Scientist: A tryptophan sits on a helix of our target, the ATP-binding subunit of a DL-methionine transporter from Ferrimicrobium, in the patch where a nanobody is modelled to bind.

The target sequence is: MKVIVKLWYEGALIGEPVLAELVKRFGVMANINRANVEDDLGWIICTLEGDESSVVDATDWLRAIGVEVETMERGEGAL

The starting nanobody is: QLQLVESGGGLVQAGGSLRLSCTASGSTEIMGWFRQGPGKEREFVASIIVSNGSTHYVDSVKGRFTISRDNAKNTLYLQMNSLKSEDTAVYYCAAIRAGPRIPRFHWGKGTRVTVSS

This is the structural model for those sequences.
Amino acid sequence: MKVIVKLWYEGALIGEPVLAELVKRFGVMANINRANVEDDLGWIICTLEGDESSVVDATDWLRAIGVEVETMERGEGAL
Amino acid sequence: QLQLVESGGGLVQAGGSLRLSCTASGSTEIMGWFRQGPGKEREFVASIIVSNGSTHYVDSVKGRFTISRDNAKNTLYLQMNSLKSEDTAVYYCAAIRAGPRIPRFHWGKGTRVTVSS
């Protein structure tokens, strides 16, 4: 399964290695396409790749720790 | 093995309130509620981080639902107020076990909430 997601996070999460923990804990590949970080809001557009259940669990985990996850159309990050 | 037992679902009229409960059999790092409406995929509703008590909600329930936890009873609650027909779903208690190398959500069997107009 390969999906492009936009992740929104704020506050204490801005300094956290969220993608590194996601890769380490769920065993999904995460490729950063674009990112922006400001004082109290950050976002990352990345491609997640792995087993379907692992990608679903990873996105559920992101939501549960306070990251907003927006699924983007397939092929949008095909660079 | 972590077991999660939900209760508190039922039939309620729009504008009404329900309180869901979930008791966990072991230590957790994250607890939360997900729901699955008719013909829909399961969606995140609310969570609480056990270590610091921080809470998170999907936008559609903010201001109406409150998640809380009783540490002594290892019990998770969801207070649902101002219920709407779109809140009709099977509500699942979910948790990530404390300390595993690879986190995996554990799921309860679900409790049905029906909101009639």
């Amino acid at each position: 399964m390969k999906v492009i997601v936009k992740l929104w996070y704020e506050g204490a999460l801005i300094g956290e290695p969220v993608l590194a923990e996601l890769v380490k804990r769920f065993g999904v590949m995460a490729n950063i396409n674009r990112a922006n970080v400001e004082d109290d809001l950050g976002w990352i557009i990345c491609t997640l790749e792995g087993d379907e259940s692992s990608v679903v669990d990873a996105t559920d985990w992101l939501r549960a720790i306070g990251v907003e996850v927006e699924t983007m159309e397939r092929g949008e990050g095909a660079l | 093995q972590l077991q999660l037992v939900e209760s508190g679902g039922g039939l309620v009229q729009a504008g009404g309130s329900l309180r869901l409960s979930c008791t966990a059999s072991g230590s957790t790092e994250i607890m939360g509620w997900f729901r699955q409406g008719p013909g829909k995929e399961r969606e995140f509703v609310a969570s609480i981080i056990v270590s610091n008590g921080s809470t998170h909600y999907v936008d559609s329930v903010k201001g109406r639902f409150t998640i809380s936890r009783d540490n002594a009873k290892n019990t998770l609650y969801l207070q649902m107020n101002s219920l709407k027909s779109e809140d009709t779903a099977v509500y699942y208690c979910a948790a990530i076990r404390a300390g595993p190398r690879i986190p995996r959500f554990h799921w309860g069997k679900g409790t049905r909430v029906t909101v009639s107009s």

How should I read the comparisons?

Colleague: Every structure is a computed prediction, and every outcome is calculated from its interface rather than measured. Numbering runs sequentially along each chain, with no antibody scheme, and that target tryptophan is Trp61. Each design adds one mutation to the baseline, the best design so far.

Scientist: The binder's Glu29 forms a salt bridge with the target's Arg25. What does E29R do?

Colleague: Predicted affinity falls steeply, and no reliable pose emerges. The likely cause is that an attraction between opposite charges gives way to two arginines repelling each other.

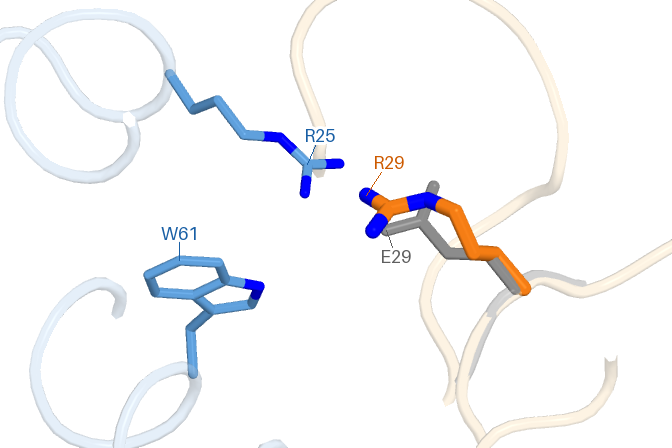
E29R laid onto the earlier pose near target Arg25 and Trp61, with the old side chain gray, the new one orange and target residues blue. The close-ups each come from a single predicted structure, whose polar contacts are dashed; the discussion ignores those that don't recur across predictions.

Scientist: Binder Phe105 rests against the target's Asp60 and Trp61. How about F105K?

Colleague: It comes out far behind in the prediction, with no dependable placement. Lysine could in principle pair with the aspartate, but its thin, charged chain is probably a poor substitute for a ring against Trp61.

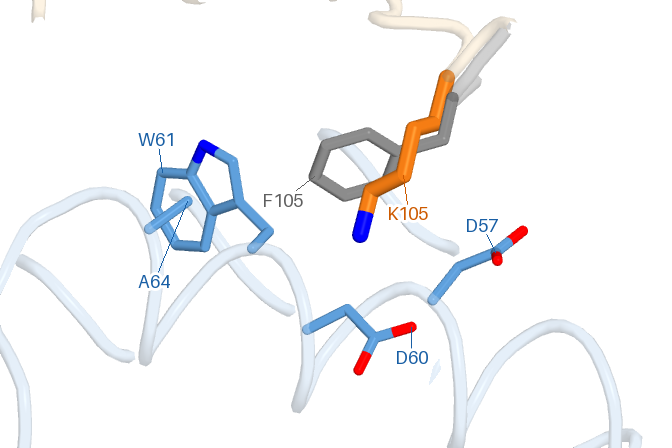
F105K laid onto the earlier pose, with target Asp57, Asp60, Trp61 and Ala64.

Scientist: And F105H, which offers those same two residues a different ring?

Colleague: That brings a large drop in predicted affinity and leaves the pose uncertain. Histidine is smaller and more polar than phenylalanine, so it may cover this surface less well.

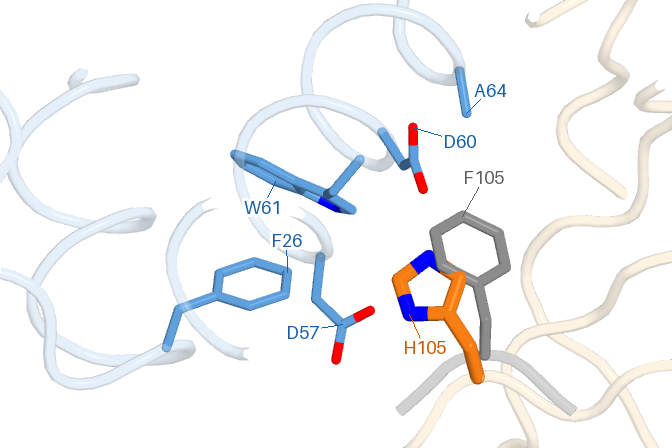
F105H laid onto the earlier pose, with target Phe26, Asp57, Asp60, Trp61 and Ala64.

Scientist: What if that phenylalanine becomes threonine, F105T?

Colleague: The prediction puts it far behind and cannot settle on a complex. A short, branched side chain presumably cannot span the surface that the ring covers.

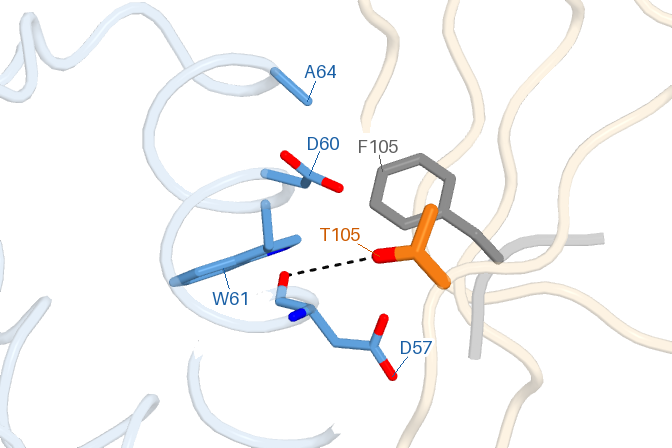
F105T with target Asp57, Asp60, Trp61 and Ala64.

Scientist: Pro103, in the binder's third variable loop, lies against target Arg25 and Phe26. What happens with P103A?

Colleague: Predicted affinity falls sharply, and there is no trustworthy pose to inspect. Alanine has less surface to offer and frees the backbone that proline restrains, and either could matter.

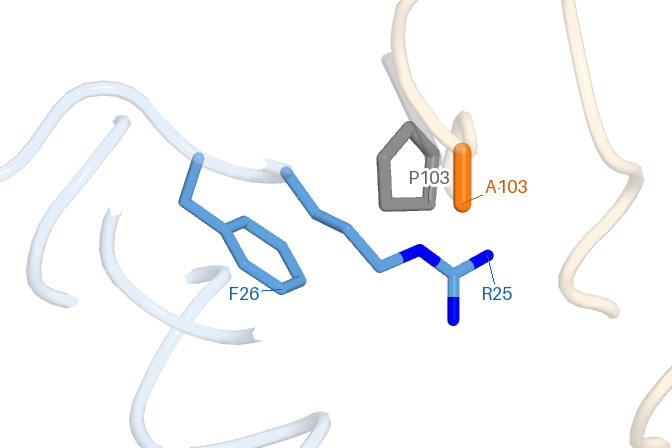
P103A laid onto the earlier pose beside target Arg25 and Phe26.

Scientist: Binder Ser47 touches target Ala64 and hydrogen-bonds to its backbone. How does S47T fare?

Colleague: Far behind in the prediction, with its position on the target unresolved. Threonine keeps the hydroxyl, so I suspect there is little room for the added methyl so close to the helix.

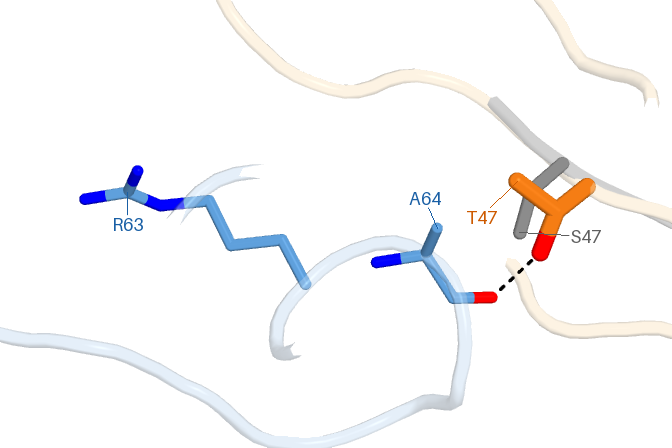
S47T with target Arg63 and Ala64.

Scientist: Suppose binder Pro103, on target Arg25 and Phe26, becomes methionine. What does P103M do?

Colleague: It comes out far behind in the prediction, and its placement is unreliable. Methionine has ample nonpolar surface, so size alone seems unlikely to be the issue. Like alanine, it may loosen the loop without adding a side-chain hydrogen bond in return.

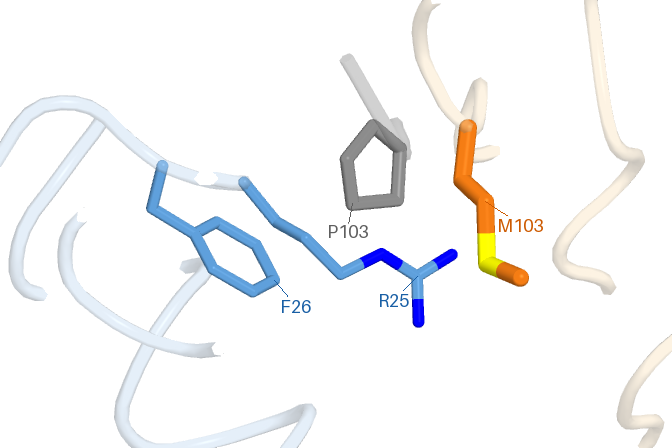
P103M laid onto the earlier pose beside target Arg25 and Phe26.

Scientist: The binder's Ile49 only grazes target Ala64 and Ile65. What about I49D?

Colleague: Predicted affinity falls a long way, and no convincing arrangement appears. Even a light contact can be sensitive to chemistry: aspartate may have to shed water beside two nonpolar residues, with no opposite charge to compensate.

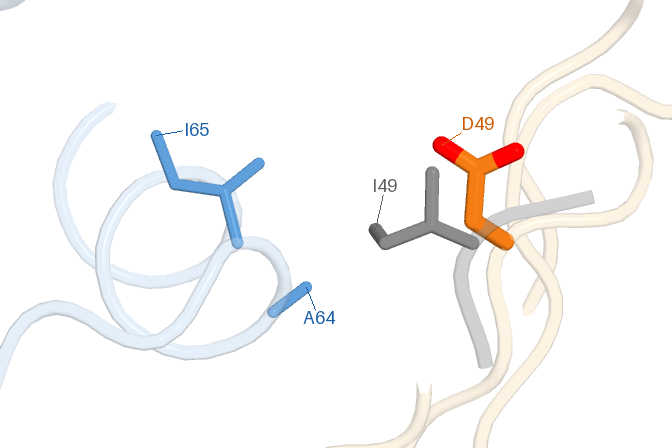
I49D with target Ala64 and Ile65.

Scientist: Back at binder Phe105, against target Asp60 and Trp61, what does F105Y give?

Colleague: It comes out far behind in the prediction, so the starting design is still the baseline. With no reliable pose, I can only infer that the hydroxyl at the ring's tip is crowded or lacks a partner.

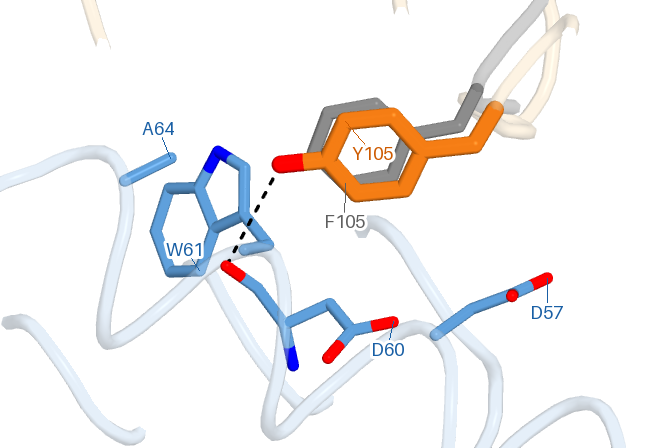
F105Y with target Asp57, Asp60, Trp61 and Ala64.

Scientist: And F105W in the same spot?

Colleague: Predicted affinity rises, and this becomes the baseline. Trp105 keeps the contacts with target Asp60 and Trp61, extends to Asp57 and Ala64, and hydrogen-bonds to the backbone of Asp57. It seems to combine a broad nonpolar face with a suitably placed ring NH. Histidine and tyrosine can donate hydrogen bonds too, but their size and geometry differ.

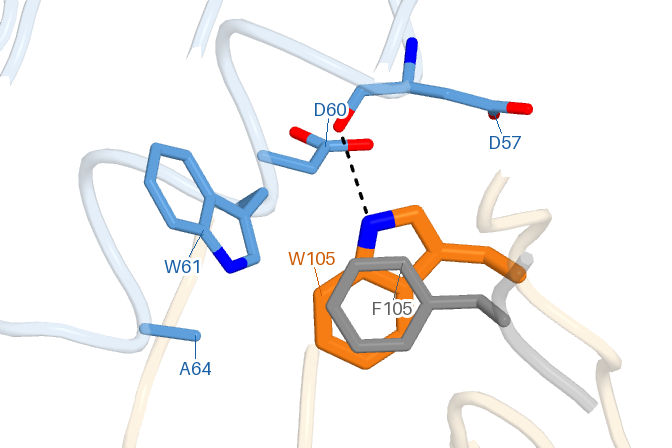
F105W with target Asp57, Asp60, Trp61 and Ala64.

Scientist: Binder Ile96 just brushes target Trp61. What does I96L do?

Colleague: It comes out ahead in the prediction and joins F105W in the baseline. Leu96 lightly touches target Arg25 and Trp61. Elsewhere, binder Ile30 gains a contact with target Ala64, while binder Arg42 loses a salt bridge to target Asp60. Moving the side chain's branch point may ease the fit, but these contacts don't clearly explain the gain.

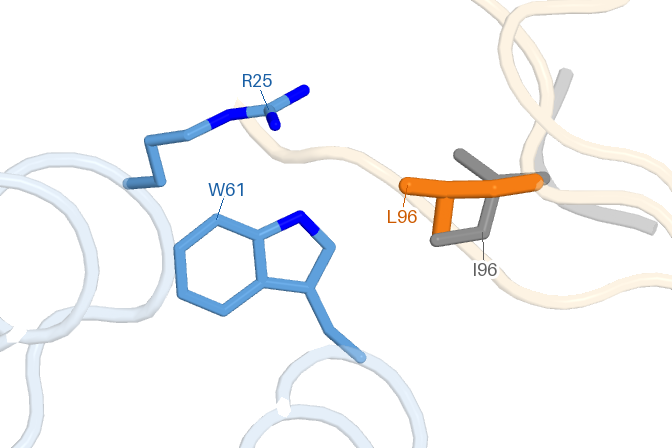
I96L with target Arg25 and Trp61.

Scientist: Binder His56 sits against target Ile65 and Gly66, with a hydrogen bond to the Ile65 backbone. How about H56Y?

Colleague: Predicted affinity is about level, so the baseline keeps histidine. Tyr56 touches both residues without the hydrogen bond, and binder Ile30 loses its contact with target Ala64. Perhaps the larger ring compensates, or the bond contributes little.

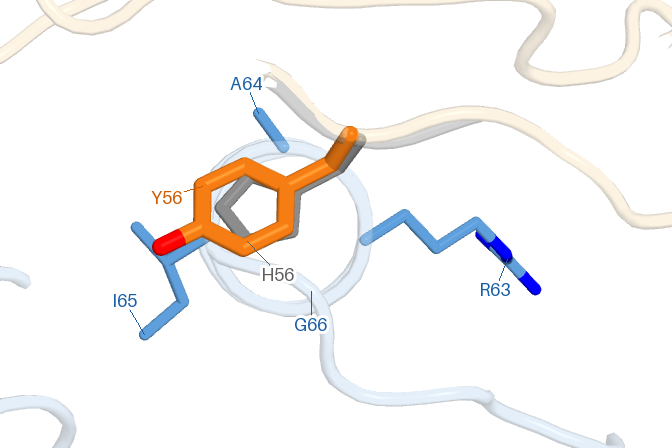
H56Y with target Arg63, Ala64, Ile65 and Gly66.

Scientist: Binder Pro103 still lies on target Arg25 and Phe26. What comes of P103Q?

Colleague: Predicted affinity rises, and the mutation is carried forward. Gln103 keeps both contacts and hydrogen-bonds to Arg25, including backbone to backbone. Binder Leu96 and Ile102 now rest against target Phe26. Binder Ile30 leaves target Ala64, and binder Asp59 is no longer close to the similarly charged target Glu68.

Glutamine has a backbone NH, which proline lacks. Alanine and methionine have one as well, which suggests that the polar side chain matters too, although those mutations belong to a different baseline.

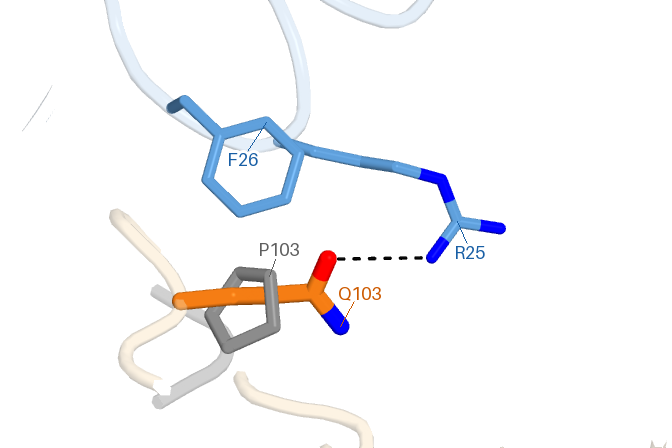
P103Q with target Arg25 and Phe26.

Scientist: Next door, binder Arg104 hydrogen-bonds to target Ser54. What about R104S?

Colleague: The prediction is roughly a tie, and arginine stays. Ser104 only skims target Asp57, while binder Arg42 regains its salt bridge with target Asp60. That gain may offset the lost bond.

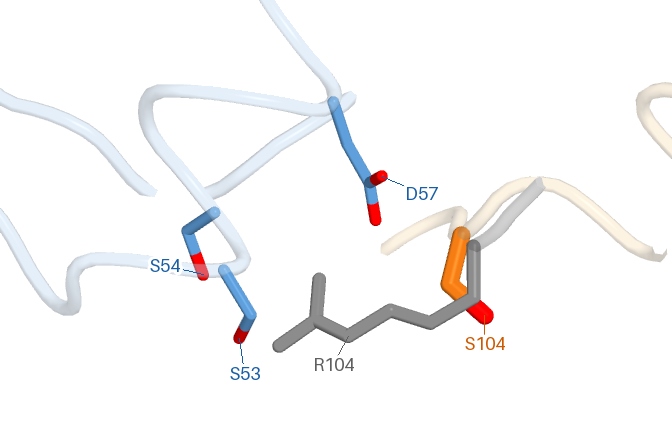
R104S with target Ser53, Ser54 and Asp57.

Scientist: Binder Trp105 covers target Asp57, Asp60, Trp61 and Ala64 and bonds to the Asp57 backbone. What does W105F do in this baseline?

Colleague: It comes out far behind in the prediction. Phe105 still meets Asp57, Asp60 and Trp61, but the hydrogen bond and the Ala64 contact disappear, and the nanobody shifts. Tryptophan probably helps hold the whole binder in position.

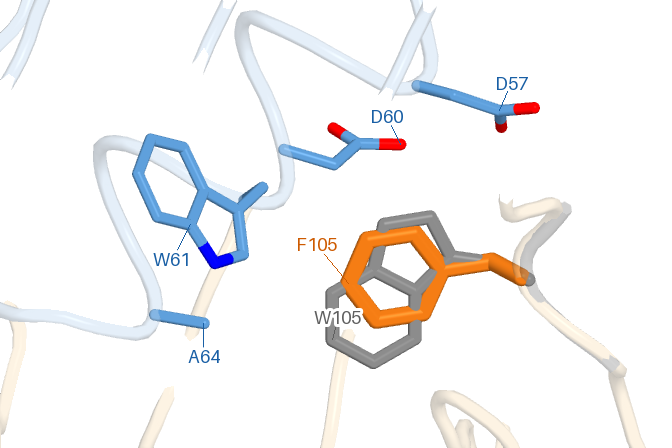
W105F with target Asp57, Asp60, Trp61 and Ala64.

Scientist: Binder Leu96 nestles against target Phe26 and Trp61. How does L96W fare?

Colleague: Predicted affinity falls heavily, with no credible pose, so leucine stays. A space that accepts isoleucine or leucine is likely too tight for a rigid double ring.

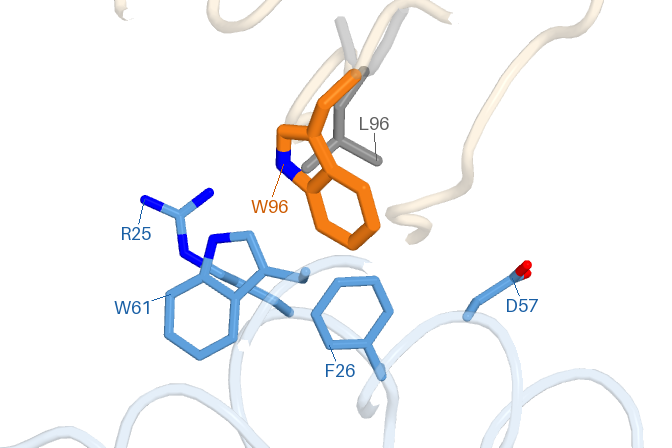
L96W laid onto the earlier pose, with target Arg25, Phe26, Asp57 and Trp61.

Scientist: Which design is best overall?

Colleague: The one carrying F105W, I96L and P103Q. It comes out far ahead of the start in the prediction, with moderate confidence in its interface.

Its sequence is: QLQLVESGGGLVQAGGSLRLSCTASGSTEIMGWFRQGPGKEREFVASIIVSNGSTHYVDSVKGRFTISRDNAKNTLYLQMNSLKSEDTAVYYCAALRAGPRIQRWHWGKGTRVTVSS

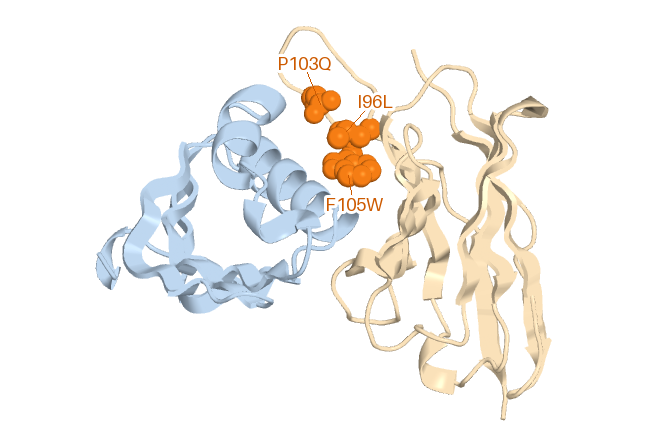
The whole final complex, with the target pale blue, the binder pale orange and the side chains that differ from the start as orange spheres.

Scientist: So what does this target want from a binder?

Colleague: The predictions favor tryptophan at binder position 105, spread along the helix bearing target Trp61 and bonded to the backbone of target Asp57. They favor leucine at 96 against target Phe26 and Trp61, and glutamine at 103 bonding to target Arg25. Around these, they favor keeping the binder's acidic Glu29 opposite target Arg25, its small Ser47 against target Ala64, and its nonpolar Ile49. Positions 56 and 104 look more tolerant, on the evidence of one mutation each.

The predictions argue against a positive charge at 29, a negative one at 49, and extra bulk at 47 or 96. They also disfavor alanine or methionine at 103, at least in the starting design, and every smaller side chain tried at 105.